Scientist: The binder covers a largely helical surface, with its adjoining loops, on an SDR family NAD(P)-dependent oxidoreductase from Actinomycetes.

The target sequence, possibly a single domain, is: MKIEGASSIVTGGAGGFGEAMVRRLVGAGSKVVIAGLAEDRGKALADYLGDAARFVLTDVTNEESVGAAVAAASELGPLRVAVIVHGGPAAGAQPQWRALPACDL

The starting antibody Fv is: VH: QVQLVQSGAEVKKPGSSVKVSCKASGGIFRDYSISWVRQAPGQGLEWMGGIILKKDTTNYAQKFQGRVTITADESTSTAYMELSSLRSEDTAVYYCARIPQGKEFGYNLDVWGQGTMVTVSS VL: QSVLTQPPSVSGAPGQRVTISCTGGNSDIGDGVFVHWYQQLPGAAPKLLIYGENKRPSGVPDRFSGSQSGTSASLAITGLQADDEADYYCQSVDILEKVLFFGGGTQLTVL

This is the structural model for those sequences.
């Protein structure tokens, strides 16, 4: 997947599969918003990735909070990818990957 | 292009200290992160610590905590590594290496100095 | 403690393919962390060979390739040449402690 110049948002992006998706999207040339509640790990991952990533504290059950994460992704570039990581804190995540169909990819 | 040139070989006695310099040329020095890596004869690479100039922060490998000090002088574009309380097992080649700033592929060491041999003997 | 395990040595004949593995636990090769590879020719400083899992710096031929899956990374060398005889190191990072660490190194011998 080639998404250079675009942005992505990954919910649950500071844990398990979410981090792997962040890495893959950055490797493909995307800027990434790491969205979630894992503040220590999420900030560390964003700092590690430098200009390619940004952590946004996000409660996925809160519409205003999700809106802020989406706005942050849009500031980094055209939002083309959203990765939604489902699952509890200890569970193996059951990720749902979605390209945003209305966007040019 | 970015180059890192290190100070010359040193022979030291046990219990003393050594300070190795690493002069950078090319690029904007404050944008650099500099790591120090050593290699004992016949051994592998061992990361000692590094300095992130923009953040004025240093990080050290646990093994060297308390014995190593990494500093930098922006006016001369030079980083330093000082290792104290030297022992014979500190005999090694000491390298400095740059981590590129603003990297989406973080903490790779893309430019290396030529190495500085430090021999600790009585 | 962060540990990256590499085979101590590998060998191959000219023209053949070899791989060098680099394995660790989740804290050693984290899911969000890139693995980098270094080549050290005899008597020389190390040089960056592969970065960001699978990217090559300018001047590194495409017969060197990297991959990363789970807690493992692999360096592949195809079309093996005598000049490939060197030590190879993988490297990862602990992003919480901001500490870099290397694998133990692999000595490649070209038969």
């Amino acid at each position: 997947m080639k998404i250079e110049g675009a942005s992505s948002i990954v919910t649950g992006g500071a844990g398990g599969f979410g981090e792997a998706m962040v890495r893959r999207l950055v490797g493909a040339g995307s800027k990434v918003v790491i969205a979630g509640l894992a503040e220590d790990r999420g900030k560390a991952l964003a700092d590690y990735l430098g200009d390619a990533a940004r952590f946004v504290l996000t409660d996925v059950t809160n519409e205003e909070s999700v809106g802020a994460a989406v706005a942050a992704a849009s500031e980094l570039g055209p939002l083309r990818v959203a990765v939604i990581v489902h699952g509890g804190p200890a569970a193996g995540a059951q990720p749902q990957w979605r390209a945003l169909p209305a966007c040019d990819l | 292009q970015v180059q890192l040139v290190q100070s010359g070989a040193e022979v030291k006695k046990p219990g003393s200290s050594v300070k190795v310099s690493c002069k950078a040329s090319g690029g904007i020095f404050r944008d650099y992160s500099i790591s120090w890596v050593r290699q004992a004869p016949g051994q592998g690479l061992e990361w000692m610590g590094g300095i992130i100039l923009k953040k004025d922060t240093t990080n050290y490998a646990q093994k060297f905590q308390g014995r190593v000090t990494i500093t930098a002088d922006e006016s001369t574009s030079t980083a330093y590594m000082e290792l104290s309380s030297l022992r014979s097992e500190d005999t090694a080649v000491y390298y400095c290496a740059r981590i590129p700033q603003g990297k989406e592929f973080g903490y790779n060491l893309d430019v290396w100095g030529q190495g500085t041999m430090v021999t600790v003997s009585s | 403690q962060s540990v990256l395990t590499q085979p101590p040595s590998v060998s191959g004949a000219p023209g053949q393919r070899v791989t060098i593995s680099c394995t660790g636990g989740n804290s050693d090769i984290g899911d969000g962390v890139f693995v980098h590879w270094y080549q050290q020719l005899p008597g020389a400083a190390p040089k960056l060979l592969i970065y960001g899992e699978n990217k090559r710096p300018s001047g590194v031929p495409d017969r060197f390739s990297g991959s990363q899956s789970g807690t493992s990374a692999s360096l592949a060398i195809t079309g093996l040449q005598a000049d490939d005889e060197a030590d190879y190191y993988c490297q990862s990072v602990d992003i919480l402690e901001k500490v870099l660490f290397f694998g133990g190194g692999t000595q490649l011998t070209v038969l």

How should I read the results?

Colleague: Every structure and outcome here is computed, and none is measured. Numbering runs sequentially along each chain, with H: for heavy, L: for light and no prefix for target residues. Each step is compared with the template, the best design so far.

Scientist: The first step pairs H:I99S with L:D31G. H:I99 has no steady target contact, while L:D31 lies against G16, E19 and A20 and hydrogen-bonds to R23 through backbone. What happens?

Colleague: The pair is superior by the score and becomes the template. H:S99 still makes no lasting contact, L:G31 keeps only the R23 bond, and H:E104 gains a backbone bond with L49. Removing an acid beside E19 may ease repulsion, but neither mutation is isolated.

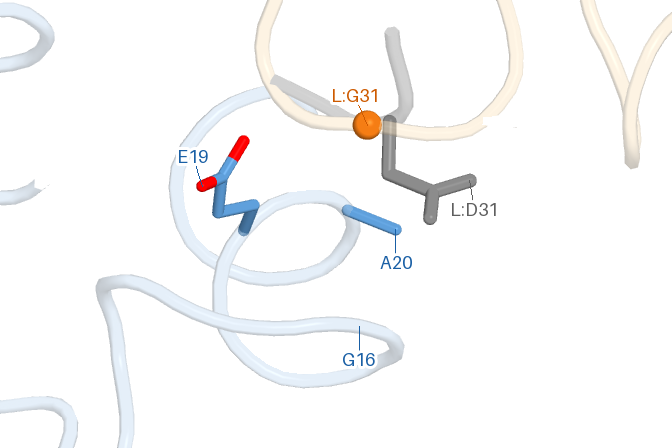
L:D31G beside G16, E19 and A20, with the old side chain gray, the new residue orange and the target blue. Dashes in these pictures mark polar contacts in a single prediction; the description keeps to bonds found in a majority of the models.

Scientist: What about H:F105Y, L:G30Y and L:V33Q? H:F105 rests on G27, L:G30 grazes A20, and L:V33 brushes R23 and Y48.

Colleague: The calculation disfavors them. L:Y30 reaches R41 and L:Q33 remains marginal, but H:Y105 only skims V26 and G27. H:E104 loses V26 and L49, and L:G32 its bond to E19, so the added bulk may unsettle both loops.

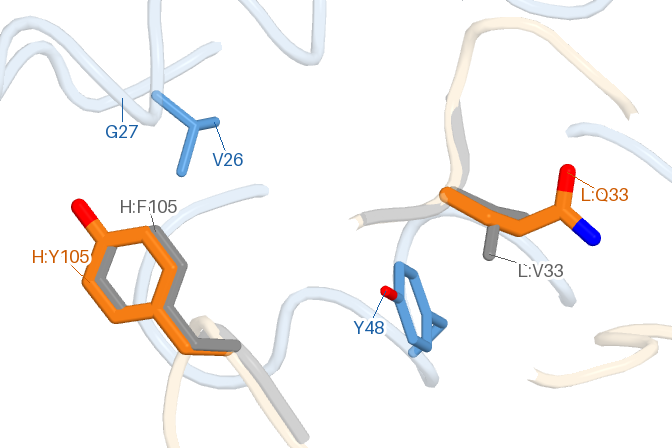
H:F105Y and L:V33Q with V26, G27 and Y48.

Scientist: And H:E104R alone? The glutamate touches V26 and A52 and bonds backbone to backbone with L49.

Colleague: It is predicted to stabilize the complex and is carried forward. Arginine hydrogen-bonds to the backbone of V26, G29 and S30 and lies against V26, G29 and A52. Its guanidinium probably suits the carbonyls exposed where the helix ends, which glutamate cannot donate to.

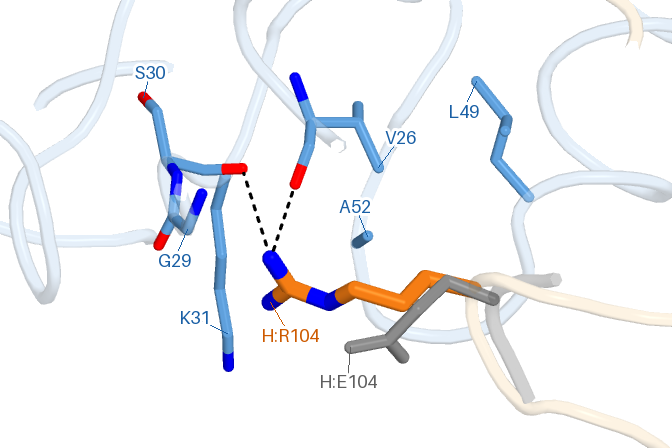
H:E104R among V26, G29, S30, K31, L49 and A52.

Scientist: L:D28R reverses a charge at a position with no steady target contact. Does that matter?

Colleague: The score is essentially unchanged, so the template stays. The arginine finds no partner either, although H:R104 loses its G29 bond.

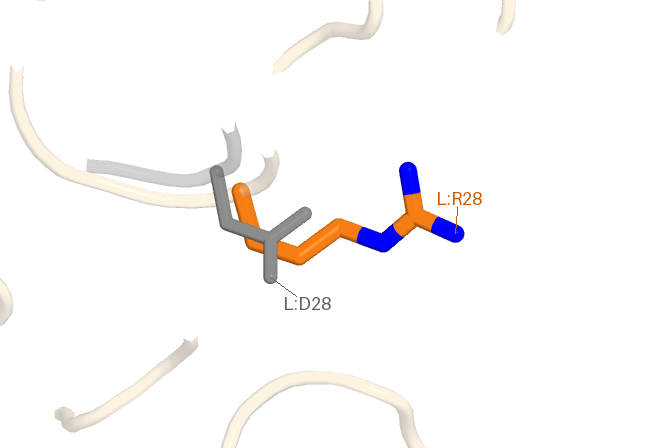
L:D28R, with no target residue near enough to draw.

Scientist: H:G102 makes a backbone-to-backbone hydrogen bond with D51. How does H:G102V fare?

Colleague: It is inferior by the score. Valine only grazes D51, that bond disappears, and H:R104 loses its bond to S30. The loop may need glycine's flexibility or small size here.

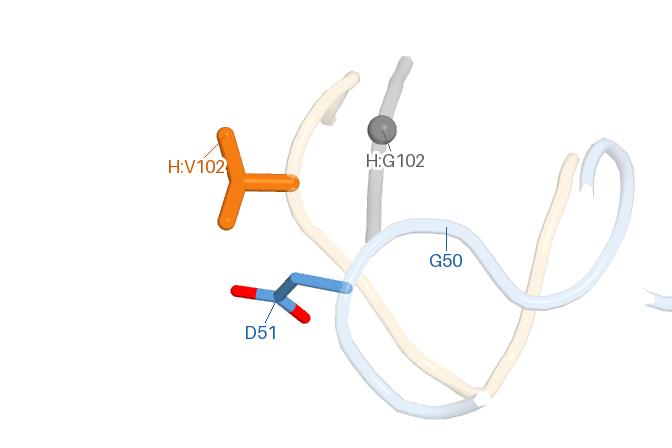
H:G102V beside G50 and D51.

Scientist: Consider H:R104K with L:V33R. H:R104 bonds to the backbone of V26, G29 and S30, while L:V33 brushes R23 and Y48.

Colleague: Together they are predicted to destabilize the complex greatly. L:R33 gains a salt bridge with E19, but H:K104 merely touches V26 and A52, and the backbone bonds of H:G102, L:G31 and L:G32 vanish. Positive charge alone may not replace arginine's bonding geometry, though L:R33 could also be disruptive.

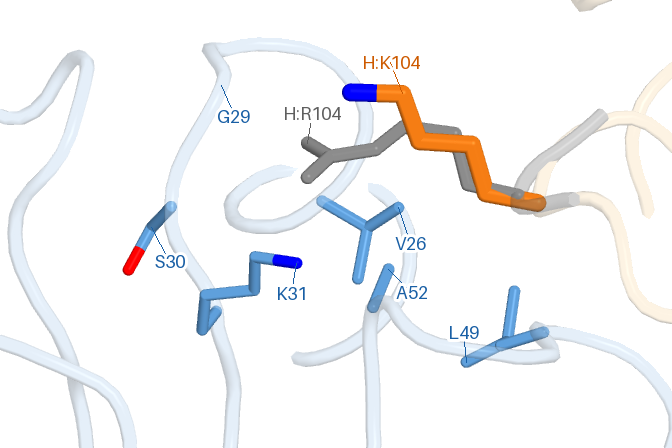
H:R104K among V26, G29, S30, K31, L49 and A52.

Scientist: H:G106 makes only glancing contact with Y48. What does H:G106S do?

Colleague: The calculation is indifferent, and glycine stays. Serine grazes Y48 too, so there seems to be room for it but little to gain.

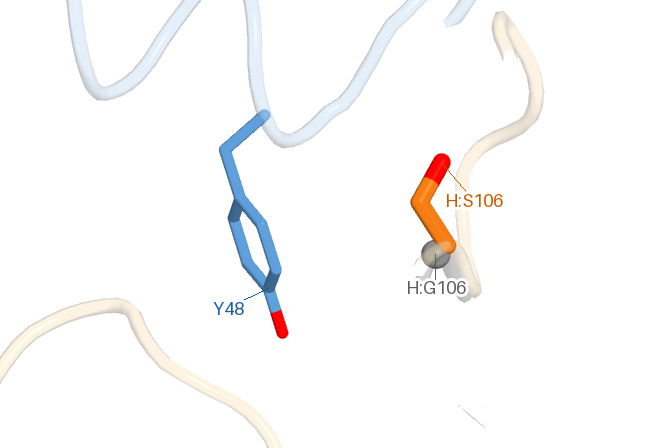
H:G106S next to Y48.

Scientist: Then take H:F105N with L:F34I. H:F105 covers G27, and L:F34 sits against R23, V26, G27, Y48 and L49, with a backbone bond to Y48.

Colleague: This is strongly disfavored by the calculation. The binder cannot be placed with confidence, so new contacts are unknown. Losing both rings plausibly strips the cover from the patch between the helices, but their shares cannot be separated.

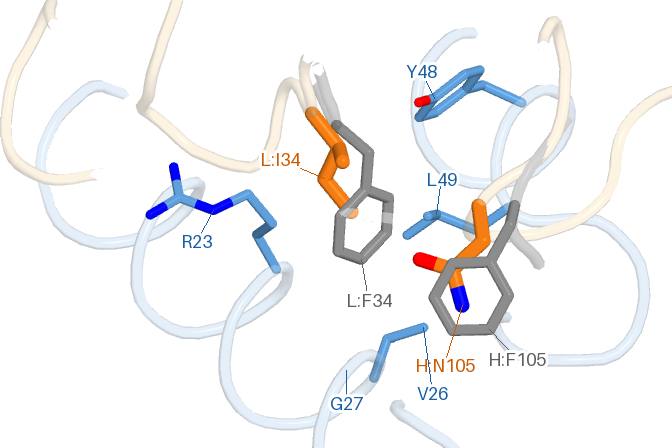
L:F34I and H:F105N overlaid on the template's pose, with R23, V26, G27, Y48 and L49.

Scientist: How about H:Y107R, L:I29Y and L:G32N? H:Y107 leans on Y48, L:I29 skims R23, and L:G32 has a backbone bond to E19.

Colleague: By the score, that combination is inferior. H:R107 still meets Y48, and L:N32 touches and hydrogen-bonds to E19, but L:Y29 has no steady contact and L:I95 loses R41. Larger residues may shift the light-chain loops, though no single cause stands out.

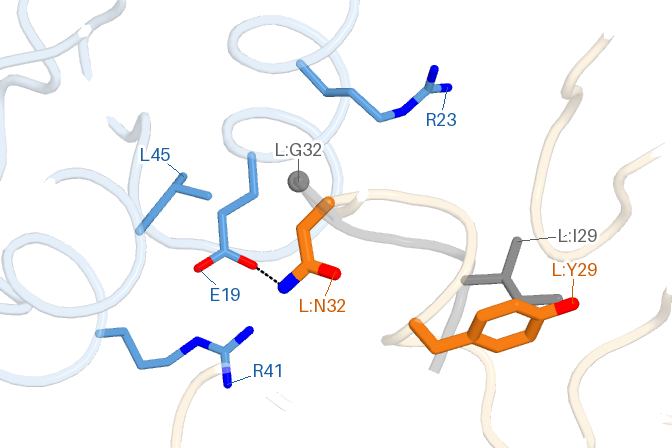
L:G32N and L:I29Y with E19, R23, R41 and L45.

Scientist: L:E53 forms a salt bridge with R23, and L:I95 nestles against R41, A44, L45 and Y48. What comes of L:E53Q with L:I95M?

Colleague: They are predicted to destabilize the complex. Methionine keeps the same neighbors, while glutamine offers R23 only a neutral hydrogen bond. The lost charge pairing is a likely cost, although methionine's flexibility could contribute.

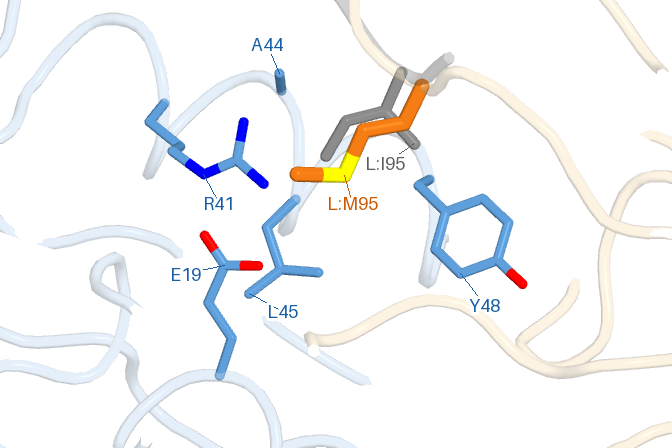
L:I95M with E19, R41, A44, L45 and Y48.

Scientist: And L:I29M, L:V33I and L:L96N? All start with faint contacts: L:I29 with R23, L:V33 with R23 and Y48, and L:L96 with D40, R41 and A44.

Colleague: They come out level with the template and are not kept. L:I33 sits more firmly on Y48, L:M29 has no steady contact, L:N96 grazes R41 and A44, and H:R104 loses its G29 bond. These positions may be tolerant, or small effects may cancel.

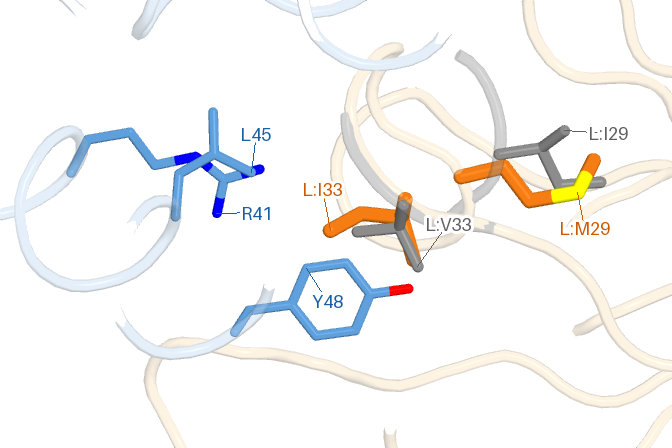
L:V33I and L:I29M near R41, L45 and Y48.

Scientist: What of H:K55N, L:D28R and L:G31M? H:K55 has a salt bridge with D47, L:D28 has no steady partner, and L:G31 has its backbone bond to R23.

Colleague: The calculation favors this set, and all three enter the template. L:M31 keeps the R23 bond and settles onto G16 and A20. Neither H:N55 nor L:R28 holds a target contact, and H:R104 loses its G29 bond. Since L:D28R was neutral alone, methionine covering small residues without placing a charge near E19 is a plausible, unisolated reason.

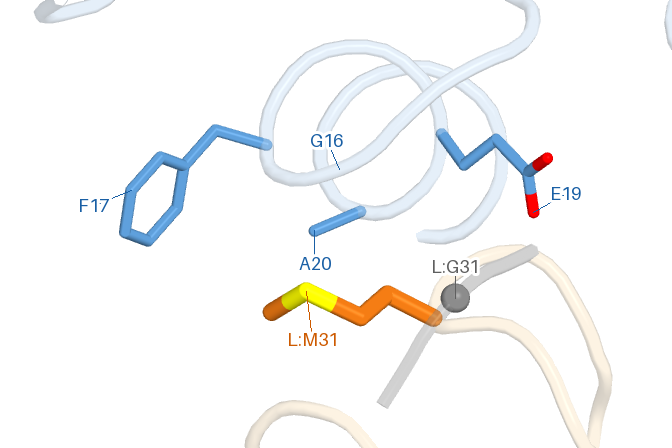
L:G31M beside G16, F17, E19 and A20.

Scientist: Take H:R104T, H:G106E and L:G32R. H:R104 now bonds to the backbone of V26 and S30 and touches A52, H:G106 grazes Y48, and L:G32 bonds to E19.

Colleague: The result is far inferior by the score, with no reliable arrangement to inspect. Threonine is probably too short to replace arginine's bonds, and either large charged replacement for glycine could crowd the interface.

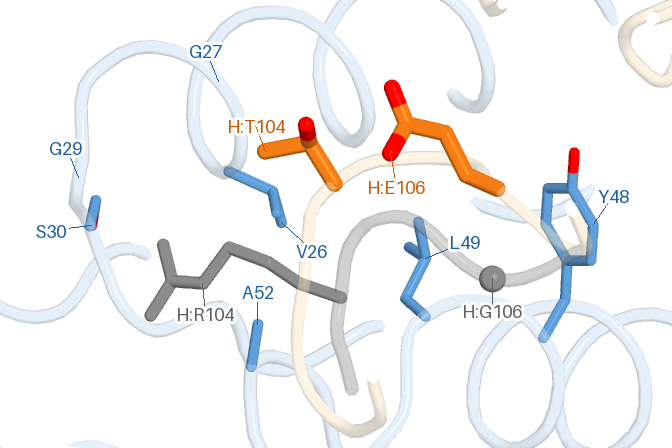
H:R104T and H:G106E with V26, G27, G29, S30, Y48, L49 and A52.

Scientist: What if L:F34L accompanies L:E53Q? L:F34 spans the patch from R23 to L49, and L:E53 pairs with R23.

Colleague: A large destabilization is predicted, and the binder's placement becomes uncertain. L:E53Q did less harm alongside L:I95M, which suggests that leucine cannot stand in for the broad, flat ring.

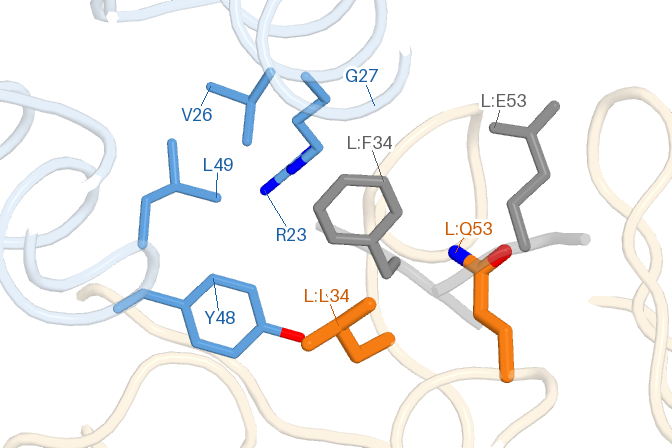
L:F34L and L:E53Q with R23, V26, G27, Y48 and L49.

Scientist: How do H:F105S and L:I95L fare? H:F105 rests on G27, and L:I95 on R41, A44, L45 and Y48.

Colleague: The calculation heavily disfavors them. Serine has no lasting contact, and leucine keeps only L45 and Y48. L:F34 also loses V26 and G27, and H:R104 its S30 bond. H:F105 may brace its neighbors, while isoleucine's branching may fit the helix better.

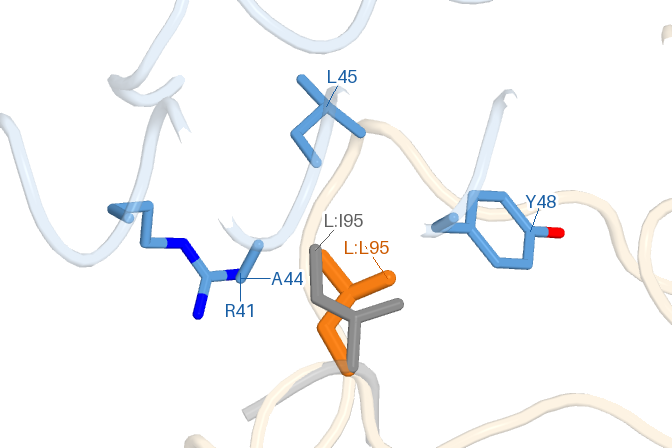
L:I95L against R41, A44, L45 and Y48.

Scientist: And L:M31H, L:F34D and L:V93I? L:M31 covers G16 and A20 and bonds to R23, L:F34 spans its patch, and L:V93 touches Y48.

Colleague: That design is much inferior by the score. L:D34 forms a salt bridge with R23 and hydrogen bonds with Y48, L:H31 touches G16, E19 and A20 but drops the R23 bond, and L:I93 stays on Y48. Despite gains elsewhere at R23 and D40, H:F105 and L:K55 lose G27, and H:R104 loses S30. New polar contacts apparently cannot repay the lost nonpolar cover.

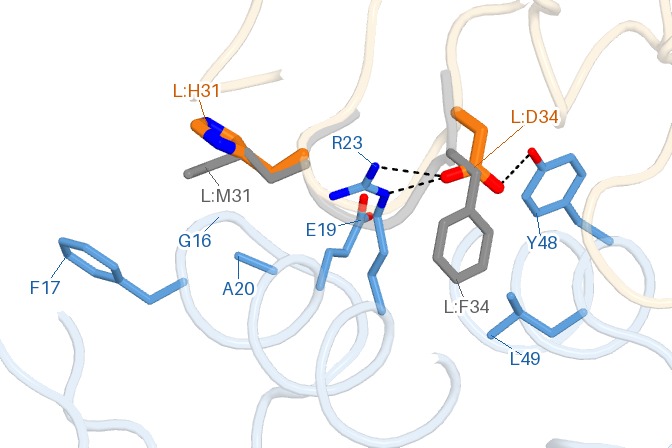
L:F34D and L:M31H with G16, F17, E19, A20, R23, Y48 and L49.

Scientist: Which design is best overall?

Colleague: The template carrying H:K55N, H:I99S, H:E104R, L:D28R and L:D31M is far superior to the start by the score, with a confidently predicted interface.

Its sequence is: VH: QVQLVQSGAEVKKPGSSVKVSCKASGGIFRDYSISWVRQAPGQGLEWMGGIILKNDTTNYAQKFQGRVTITADESTSTAYMELSSLRSEDTAVYYCARSPQGKRFGYNLDVWGQGTMVTVSS VL: QSVLTQPPSVSGAPGQRVTISCTGGNSRIGMGVFVHWYQQLPGAAPKLLIYGENKRPSGVPDRFSGSQSGTSASLAITGLQADDEADYYCQSVDILEKVLFFGGGTQLTVL

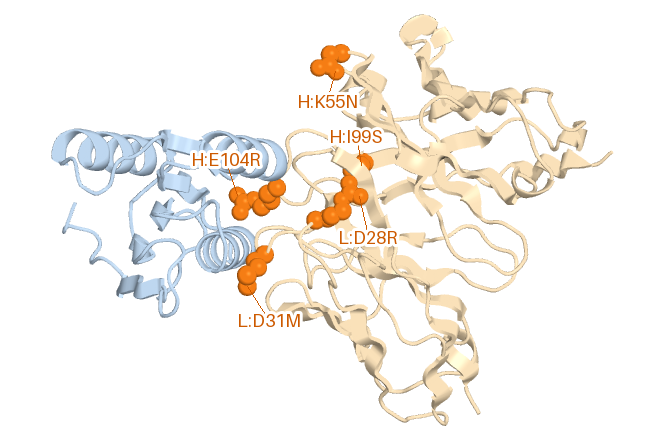
The whole final complex, with the target pale blue, the binder pale orange and side chains differing from the start as orange spheres.

Scientist: So what does this target want from a binder?

Colleague: The predictions favor phenylalanines at L:34 and H:105 over the patch around G27, and isoleucine at L:95 along the helix bearing Y48, which H:Y107 and L:V93 also touch. They favor arginine at H:104 for the backbone near V26 and S30, and glycine at H:102 beside D51. Those last two preferences rest on single mutations, while the others are inferred from combinations.

Methionine at L:31 appears to suit G16 and A20, and an acid at L:53 suits R23. L:K98 retains a salt bridge to D47, whereas the one from H:K55 seems dispensable. The predictions argue against shrinking the aromatic rings, shortening H:R104, enlarging L:G32, or trading nonpolar cover for a new salt bridge.